# Side-chain recognition between a minibinder and an LlaBIII specificity domain protein

The target was the Type ISP restriction-modification enzyme LlaBIII C-terminal specificity domain-containing protein: MKIDFPRLPLTGNLELFRALAQLGGELTALHLLESPKVNNFITRYLGQGDNGIPKKPTYKDGAVWINPTQRFEGVQESVWNFHIGGYQVCEKWLKDRKGRRLNEEDIAHYQKIVVALHETIRLMAEIDETIDKHGGWPGAFQTADSSKTS

The starting design was a 93-residue minibinder: QSISFSKNFLRRFELFLRLFASAEKSFLFSPENFKAFLKLIKEVAKGNKRLAKLFEELLKDALKTKDPEEARRMMLLLFAMFANQILKAEEKQ

In silico complex, binder last:
């Protein structure tokens, strides 16, 4: 309430701006891997092998195969297809490590990335829901302010 | 530590919000609007290279997508992150 942005051309709905900012804080923490949620893995790393990545990884039936015998299960297709900067995050991270073997820290890191992306997709839906609660697109961003008399 | 908002920043922020509110089906920004929003992002992410890189990459992805609804969602995600940075900067004032 005392927080006012008189210099900023905010939307006329400060509740919407603050609600979006809250979701934005969660999104920022996820993408920087600073959110504690990334430690609650939603995937399993399975299979016997040397943890090597000889070729480009493949995706099939909710699993990301890093080699013919080892995989991360529990990767939704929307997470696998998620892009940042024009590259596919889940594929590129593994491709950049082609010719190497993942250690335990690498495996956990990939599992954190998958949580972060999964949560990002959920929070994107919450952004839409929040906007709908405030009048929907594009009306929620349009001021109904009649401040001409002020 | 504190963000000082220039006159050009405030003007570009207002124009971006108006574009945001009016772009019901077309969320593909012109190169000018992309550059304007990029300047806003760099200003609020000043001093945090990881955050600035994240913002720039998300904006690039939004501009590369051919699906207008996916582009809109990515821009809303960026706006939410941006709004969070503005609130954090205001609280430190």
């Amino acid at each position: 309430m005392k927080i006012d942005f008189p210099r900023l051309p905010l939307t006329g709905n400060l509740e919407l701006f603050r609600a979006l900012a809250q979701l934005g804080g969660e999104l920022t923490a996820l993408h920087l891997l600073e959110s504690p949620k990334v430690n609650n893995f939603i995937t399993r790393y399975l299979g016997q092998g040397d943890n090597g990545i000889p070729k480009k990884p493949t995706y099939k039936d909710g699993a990301v195969w890093i080699n013919p015998t080892q995989r991360f299960e529990g990767v939704q297709e929307s997470v696998w297809n998620f892009h940042i900067g024009g590259y596919q995050v889940c594929e590129k991270w593994l491709k950049d490590r082609k010719g190497r073997r993942l250690n335990e820290e690498d495996i956990a890191h990939y599992q954190k990335i998958v949580v972060a992306l999964h949560e990002t997709i959920r929070l994107m839906a919450e952004i839409d829901e929040t906007i709908d609660k405030h009048g929907g697109w594009p009306g929620a961003f349009q001021t109904a302010d009649s401040s001409k008399t002020s | 530590q504190s963000i000082s908002f220039s006159k050009n920043f405030l003007r570009r922020f207002e124009l971006f919000l108006r574009l945001f509110a009016s772009a019901e089906k077309s969320f593909l920004f012109s190169p000018e609007n992309f550059k304007a929003f990029l300047k806003l992002i760099k200003e609020v992410a000043k001093g945090n290279k990881r955050l600035a890189k994240l913002f720039e990459e998300l904006l690039k992805d939004a501009l590369k997508t051919k699906d207008p609804e996916e582009a809109r969602r990515m821009m809303l995600l960026l706006f939410a992150m941006f709004a969070n940075q503005i609130l954090k900067a205001e609280e430190k004032q």

The site on the target was largely helical, with nonpolar residues such as Phe17, Leu27, Trp137 and Phe141 alongside acidic Glu34 and Asp128. The binder faced it with helices 1, 3 and 4. Each variant was made from the template, the best design at that point, and compared with it. All structures and binding effects described here were computed, and would need confirming by experiment.

## 1. Ala21→Pro

Ala21→Pro in binder helix 1 left computed binding about level. Alanine had rested against target Phe141, whereas proline found no lasting partner and the binder shifted. Proline often strains helices, but no net cost appeared. The starting design remained the template.

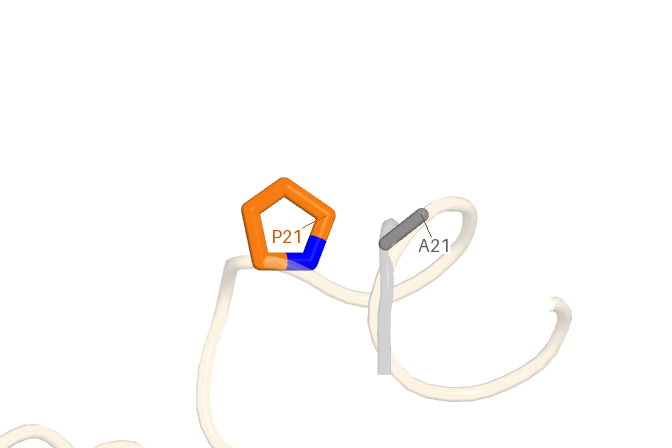
Ala21→Pro with the old binder laid onto the new pose, old side chain gray and new orange; target residues, blue in close-ups, were too distant to draw. Dashes in these pictures mark polar contacts in a single prediction; the text follows the consensus of the predictions, so the two can differ.

## 2. Leu17→Phe and Leu87→Gln

With Leu17→Phe in helix 1 and Leu87→Gln in helix 4, the modelled interaction was essentially unchanged. The new ring reached target Phe141, where leucine had made no steady contact, and Gln87 still lay against target Ala21. The separate effects could not be read from this pair, which was set aside.

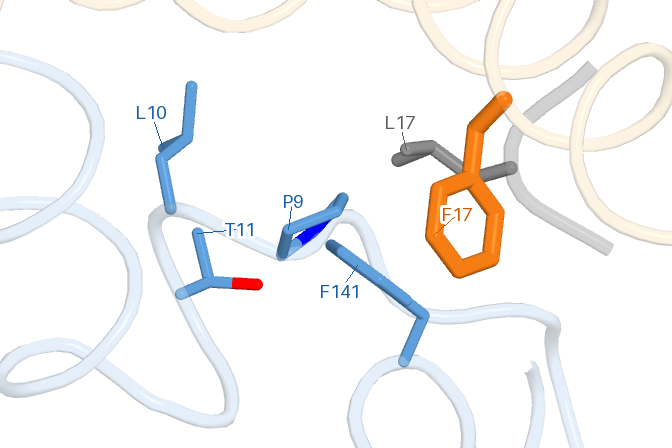
Leu17→Phe beside target Pro9, Leu10, Thr11 and Phe141.

## 3. Phe79→His

Phe79→His in helix 4 was predicted neither to stabilize nor to destabilize the complex, and was not kept. Neither ring engaged the target consistently, which may explain why a more polar one was tolerated.

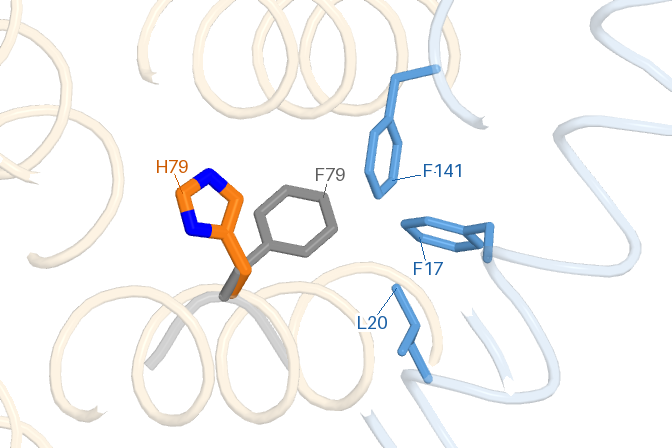
Phe79→His with target Phe17, Leu20 and Phe141.

## 4. Phe20→Met and Leu77→Phe

Combining Phe20→Met in helix 1 with Leu77→Phe in helix 4 made little difference to computed binding. Methionine preserved the packing against target Trp137 and Phe141, while Phe77 added target Thr120 to its existing partners, Leu27 and Met124. Other contacts were both gained and lost, suggesting an even trade. The template stood.

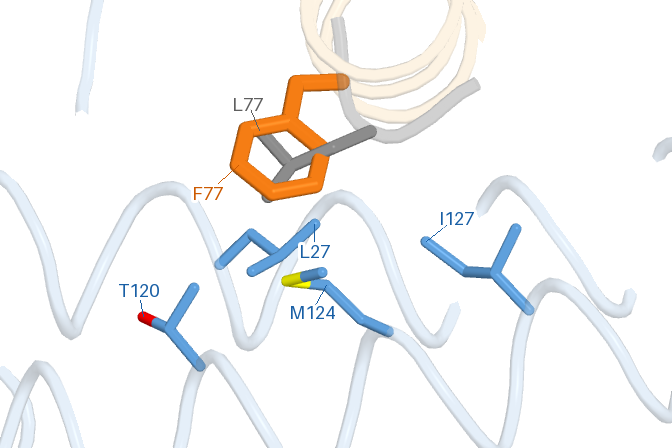
Leu77→Phe among target Leu27, Thr120, Met124 and Ile127.

## 5. Glu14→Val and Ile86→Arg

After Glu14→Val in helix 1 and Ile86→Arg in helix 4, the modelled interface deteriorated. Glutamate had only grazed target Pro9, whereas valine met target Leu8, Leu10 and Phe141 in a shifted pose. Arginine, however, gave up isoleucine's contact with target Phe17, and binder Phe20 left target Trp137. These nonpolar losses may have outweighed the gains. Both changes were dropped.

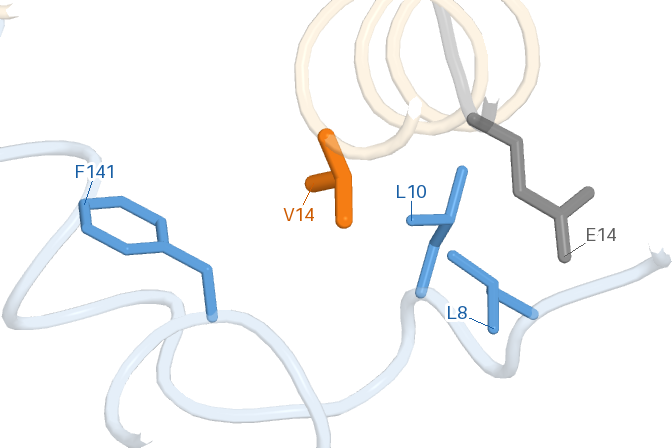
Glu14→Val near target Leu8, Leu10 and Phe141, with the old binder laid onto the new pose.

## 6. Ala80→Leu

Ala80→Leu in helix 4 was predicted to destabilize the complex and was discarded. Alanine had lightly brushed target Leu20, Ala21, Gly24 and Ile127; leucine pressed against Leu20, Leu27 and Ile127. The added contacts did not explain the decline, though leucine may have crowded closely approaching helices.

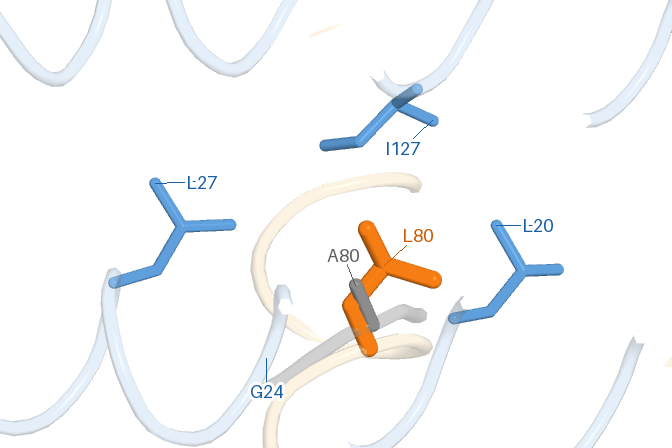
Ala80→Leu facing target Leu20, Gly24, Leu27 and Ile127.

## 7. Glu90→Asp

Glu90→Asp, near the end of helix 4, left the modelled interaction much as before. The pose moved, but neither acid held a steady target contact, so shortening the side chain while keeping its charge probably mattered little. The template was retained.

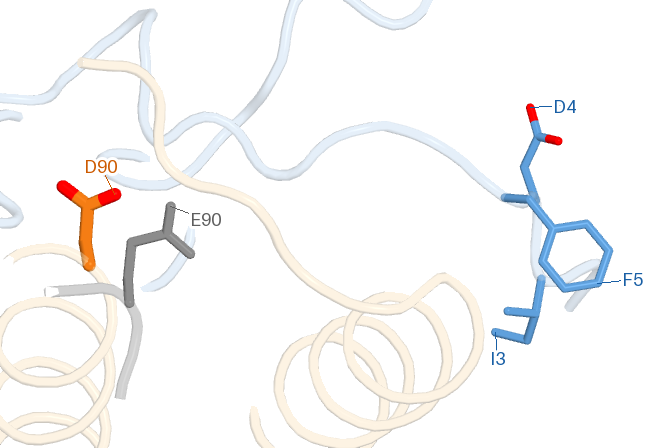
Glu90→Asp with target Ile3, Asp4 and Phe5.

## 8. Leu17→Phe

When Leu17→Phe was made alone in helix 1, the modelled interface improved. Leucine had lacked a steady partner, but in a shifted pose the ring lay against target Gly12, Asn13, Phe17 and Phe141. Binder Phe13 also gained target Leu14. A broad aromatic side chain plausibly bridged the target's loop and its two phenylalanines.

The same change had brought no gain in variant 2, suggesting that Leu87→Gln had offset it. The design carrying Phe17 became the template.

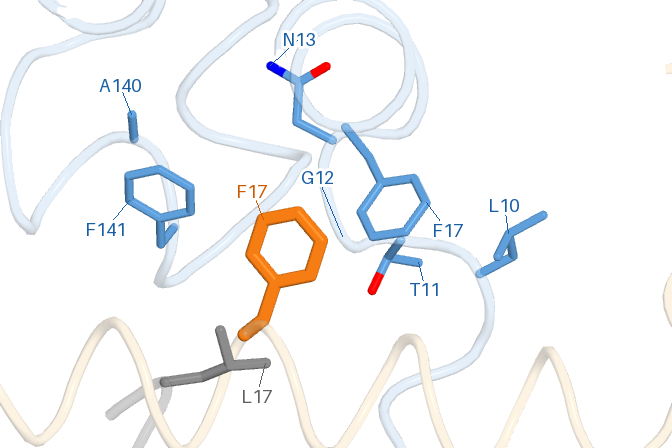
Leu17→Phe with target residues including Gly12, Asn13, Phe17 and Phe141.

## 9. Phe17→Tyr and Ala83→Ile

With Phe17→Tyr in helix 1 and Ala83→Ile in helix 4, computed binding went down. The binder moved, and Tyr17 exchanged its predecessor's partners for target Phe5, Trp137 and Pro138. Ile83 met the same target residues as alanine: Phe17, Leu20 and Ala21. Either a hydroxyl ill suited to the old patch or extra bulk at position 83 could have been responsible. Neither was kept.

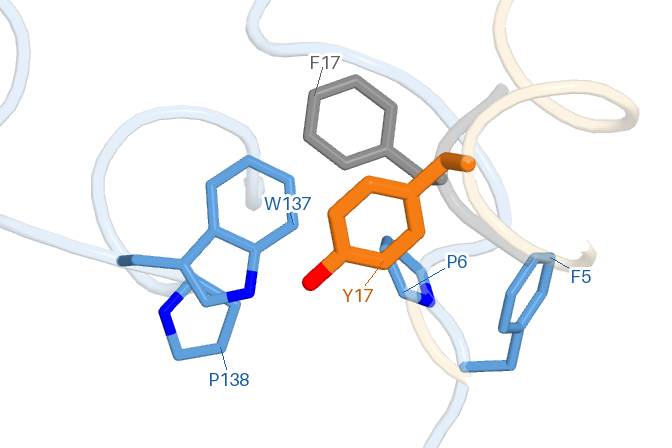
Phe17→Tyr near target Phe5, Pro6, Trp137 and Pro138, with the old binder laid onto the new pose.

## 10. Leu58→Tyr

Leu58→Tyr in helix 3 made the modelled interaction weaker. Leucine had skimmed target Ile84; tyrosine packed against it and His31, hydrogen-bonding to the latter. In the altered pose, however, binder Met74 lost target Ile84 and binder Met81 lost target His31. The ring seemed to displace existing packing, and the change was dropped.

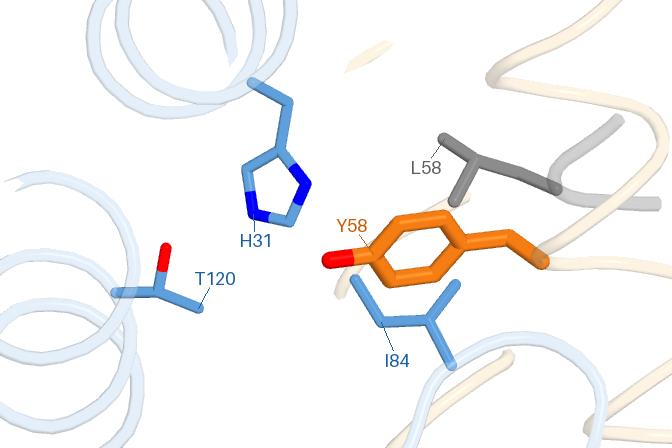
Leu58→Tyr beside target His31, Ile84 and Thr120.

## 11. Ala80→Leu

Ala80→Leu in helix 4, now on the Phe17 template, again lowered computed binding and was rejected. Leucine replaced alanine's glancing contacts with packing against target Leu20 and Ile127, but the pose shifted and binder Phe13, Phe16 and Phe17 each lost a partner. Both attempts were consistent with limited room at position 80.

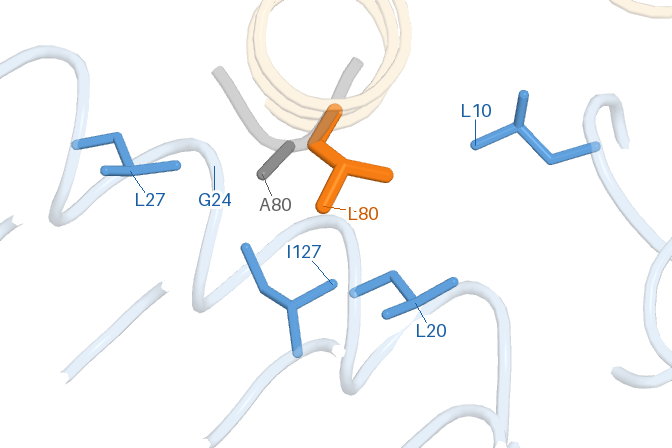
Ala80→Leu with target Leu10, Leu20, Gly24, Leu27 and Ile127.

## 12. Leu54→Gln and Met81→Phe

Together, Leu54→Gln in helix 3 and Met81→Phe in helix 4 were predicted to destabilize the complex greatly. Glutamine hydrogen-bonded to the backbone of target His31 but lost leucine's packing against target Leu32. Phe81 kept target Leu27 and Thr28 while losing His31, and binder Arg50 lost its hydrogen bond to the target Leu32 backbone. Added polarity, a rigid ring or both may have disturbed the fit along this target helix. The template stayed as it was.

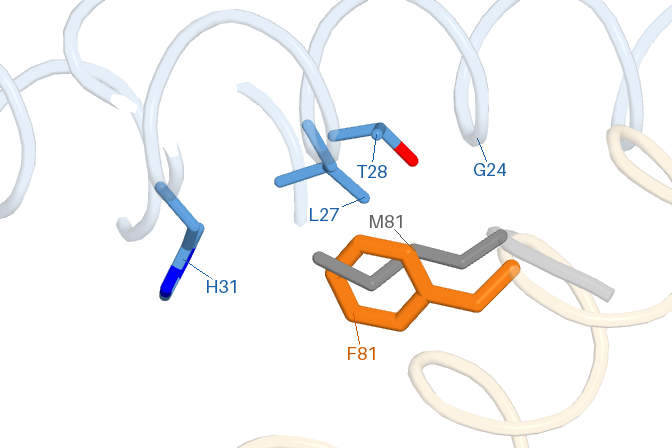
Met81→Phe facing target Gly24, Leu27, Thr28 and His31.

## 13. Arg50→Thr and Ala83→Val

Following Arg50→Thr in helix 3 and Ala83→Val in helix 4, the modelled interface deteriorated sharply. Arginine had formed a salt bridge with target Glu34 and a hydrogen bond to the target Leu32 backbone; short, neutral threonine scarcely reached Leu32. Val83 retained target Phe17 and Ala21 but lost Leu20 as the binder shifted. The missing polar anchor was a plausible cause, although branching at position 83 could have contributed. The pair was discarded.

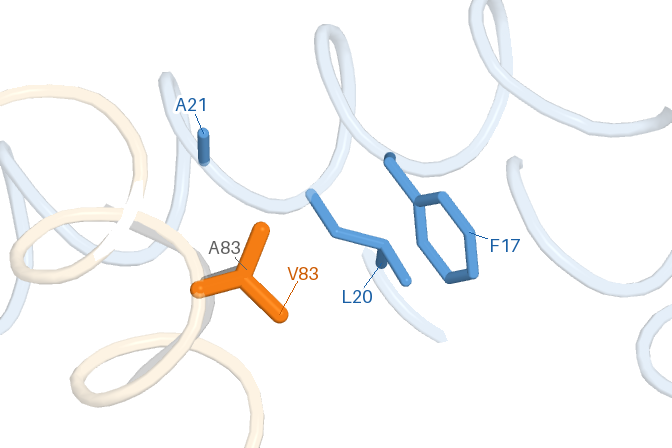
Ala83→Val beside target Phe17, Leu20 and Ala21.

## 14. Phe17→Val and Lys64→Pro

With Phe17→Val in helix 1 and Lys64→Pro in helix 3, the modelled interaction got weaker. Valine reached only target Leu10, giving up Gly12, Asn13, Phe17 and Phe141, in keeping with a role for the larger ring. Position 64 had no lasting target contact in either form, though proline may have distorted its helix. Neither change was carried forward.

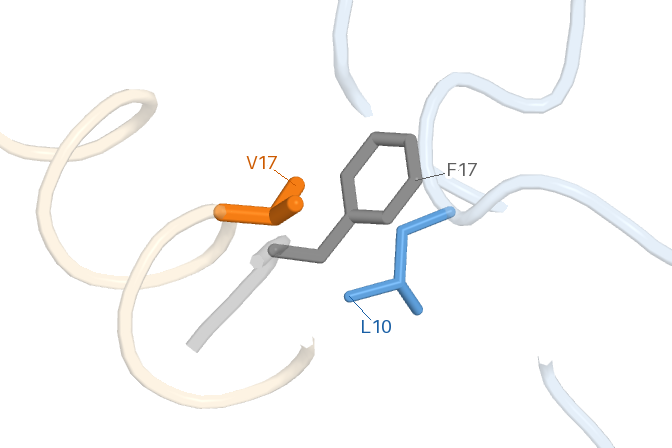
Phe17→Val near target Leu10, with the old binder laid onto the new pose.

## 15. Phe20→Met and Glu70→Gln

When Phe20→Met in helix 1 was paired with Glu70→Gln in helix 4, computed binding went up, and both were kept. Met20 preserved the backbone hydrogen bond to target Trp137 and the packing against Trp137 and Phe141. Glu70 had only brushed the target's His83–Gly86 loop, whereas glutamine, whose amide can donate a hydrogen bond, formed one with the His83 backbone. Binder Phe16 also gained target Leu20, and binder Ala21 gained target Phe141. The new bond may have helped, but neither change was tested alone.

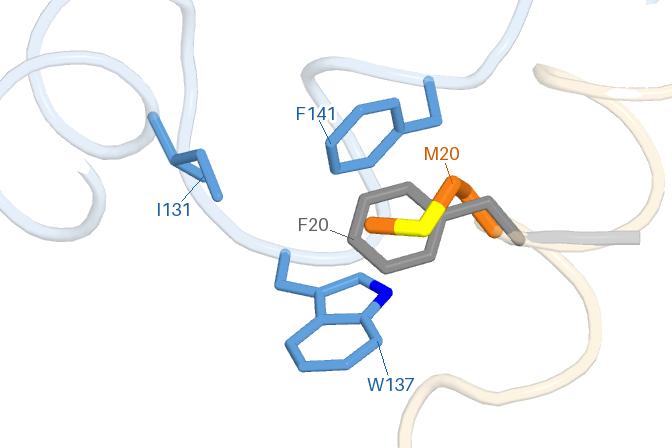
Phe20→Met beside target Ile131, Trp137 and Phe141.

## The final design and what the predictions favored

Variant 15, carrying Leu17→Phe, Phe20→Met and Glu70→Gln, was the best overall. Its interface was modelled with confidence, and its predicted binding was far better than that of the starting design.

Its sequence was: QSISFSKNFLRRFELFFRLMASAEKSFLFSPENFKAFLKLIKEVAKGNKRLAKLFEELLKDALKTKDPEQARRMMLLLFAMFANQILKAEEKQ

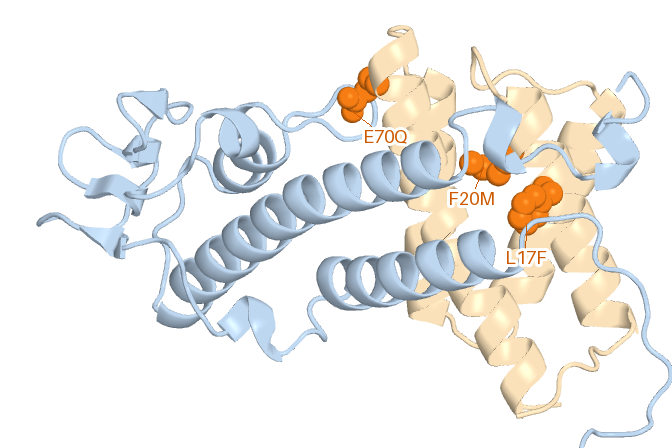
The final complex, with the target pale blue, the binder pale orange and side chains differing from the start as orange spheres.

The predictions favored a broad nonpolar face with a few polar anchors. In binder helix 1, phenylalanines 9, 13, 16 and 17 gathered around target Phe17, with the ring at position 17 having the most direct support. Methionine or phenylalanine at position 20 covered target Trp137 and Phe141. Binder Leu54, Leu76, Leu77, Met81, Ile86 and Leu87 supplied further nonpolar packing, while small alanine appeared to suit position 80 and, less certainly, 83.

The modelled anchors were long side chains able to donate hydrogen bonds: binder Arg50 to target Glu34 and the Leu32 backbone, Arg72 to target Asp128, and Gln70 and Asn84 to the backbones of target His83 and Ala21, respectively. Arg72 and Asn84 were never varied.

The predictions disfavored leucine at binder position 80 and tyrosine at 58, where new contacts came at the expense of existing ones. Paired changes also argued for caution in shortening Arg50, replacing Met81 with a ring, enlarging Ala83, or putting polar side chains at positions 54 and 86.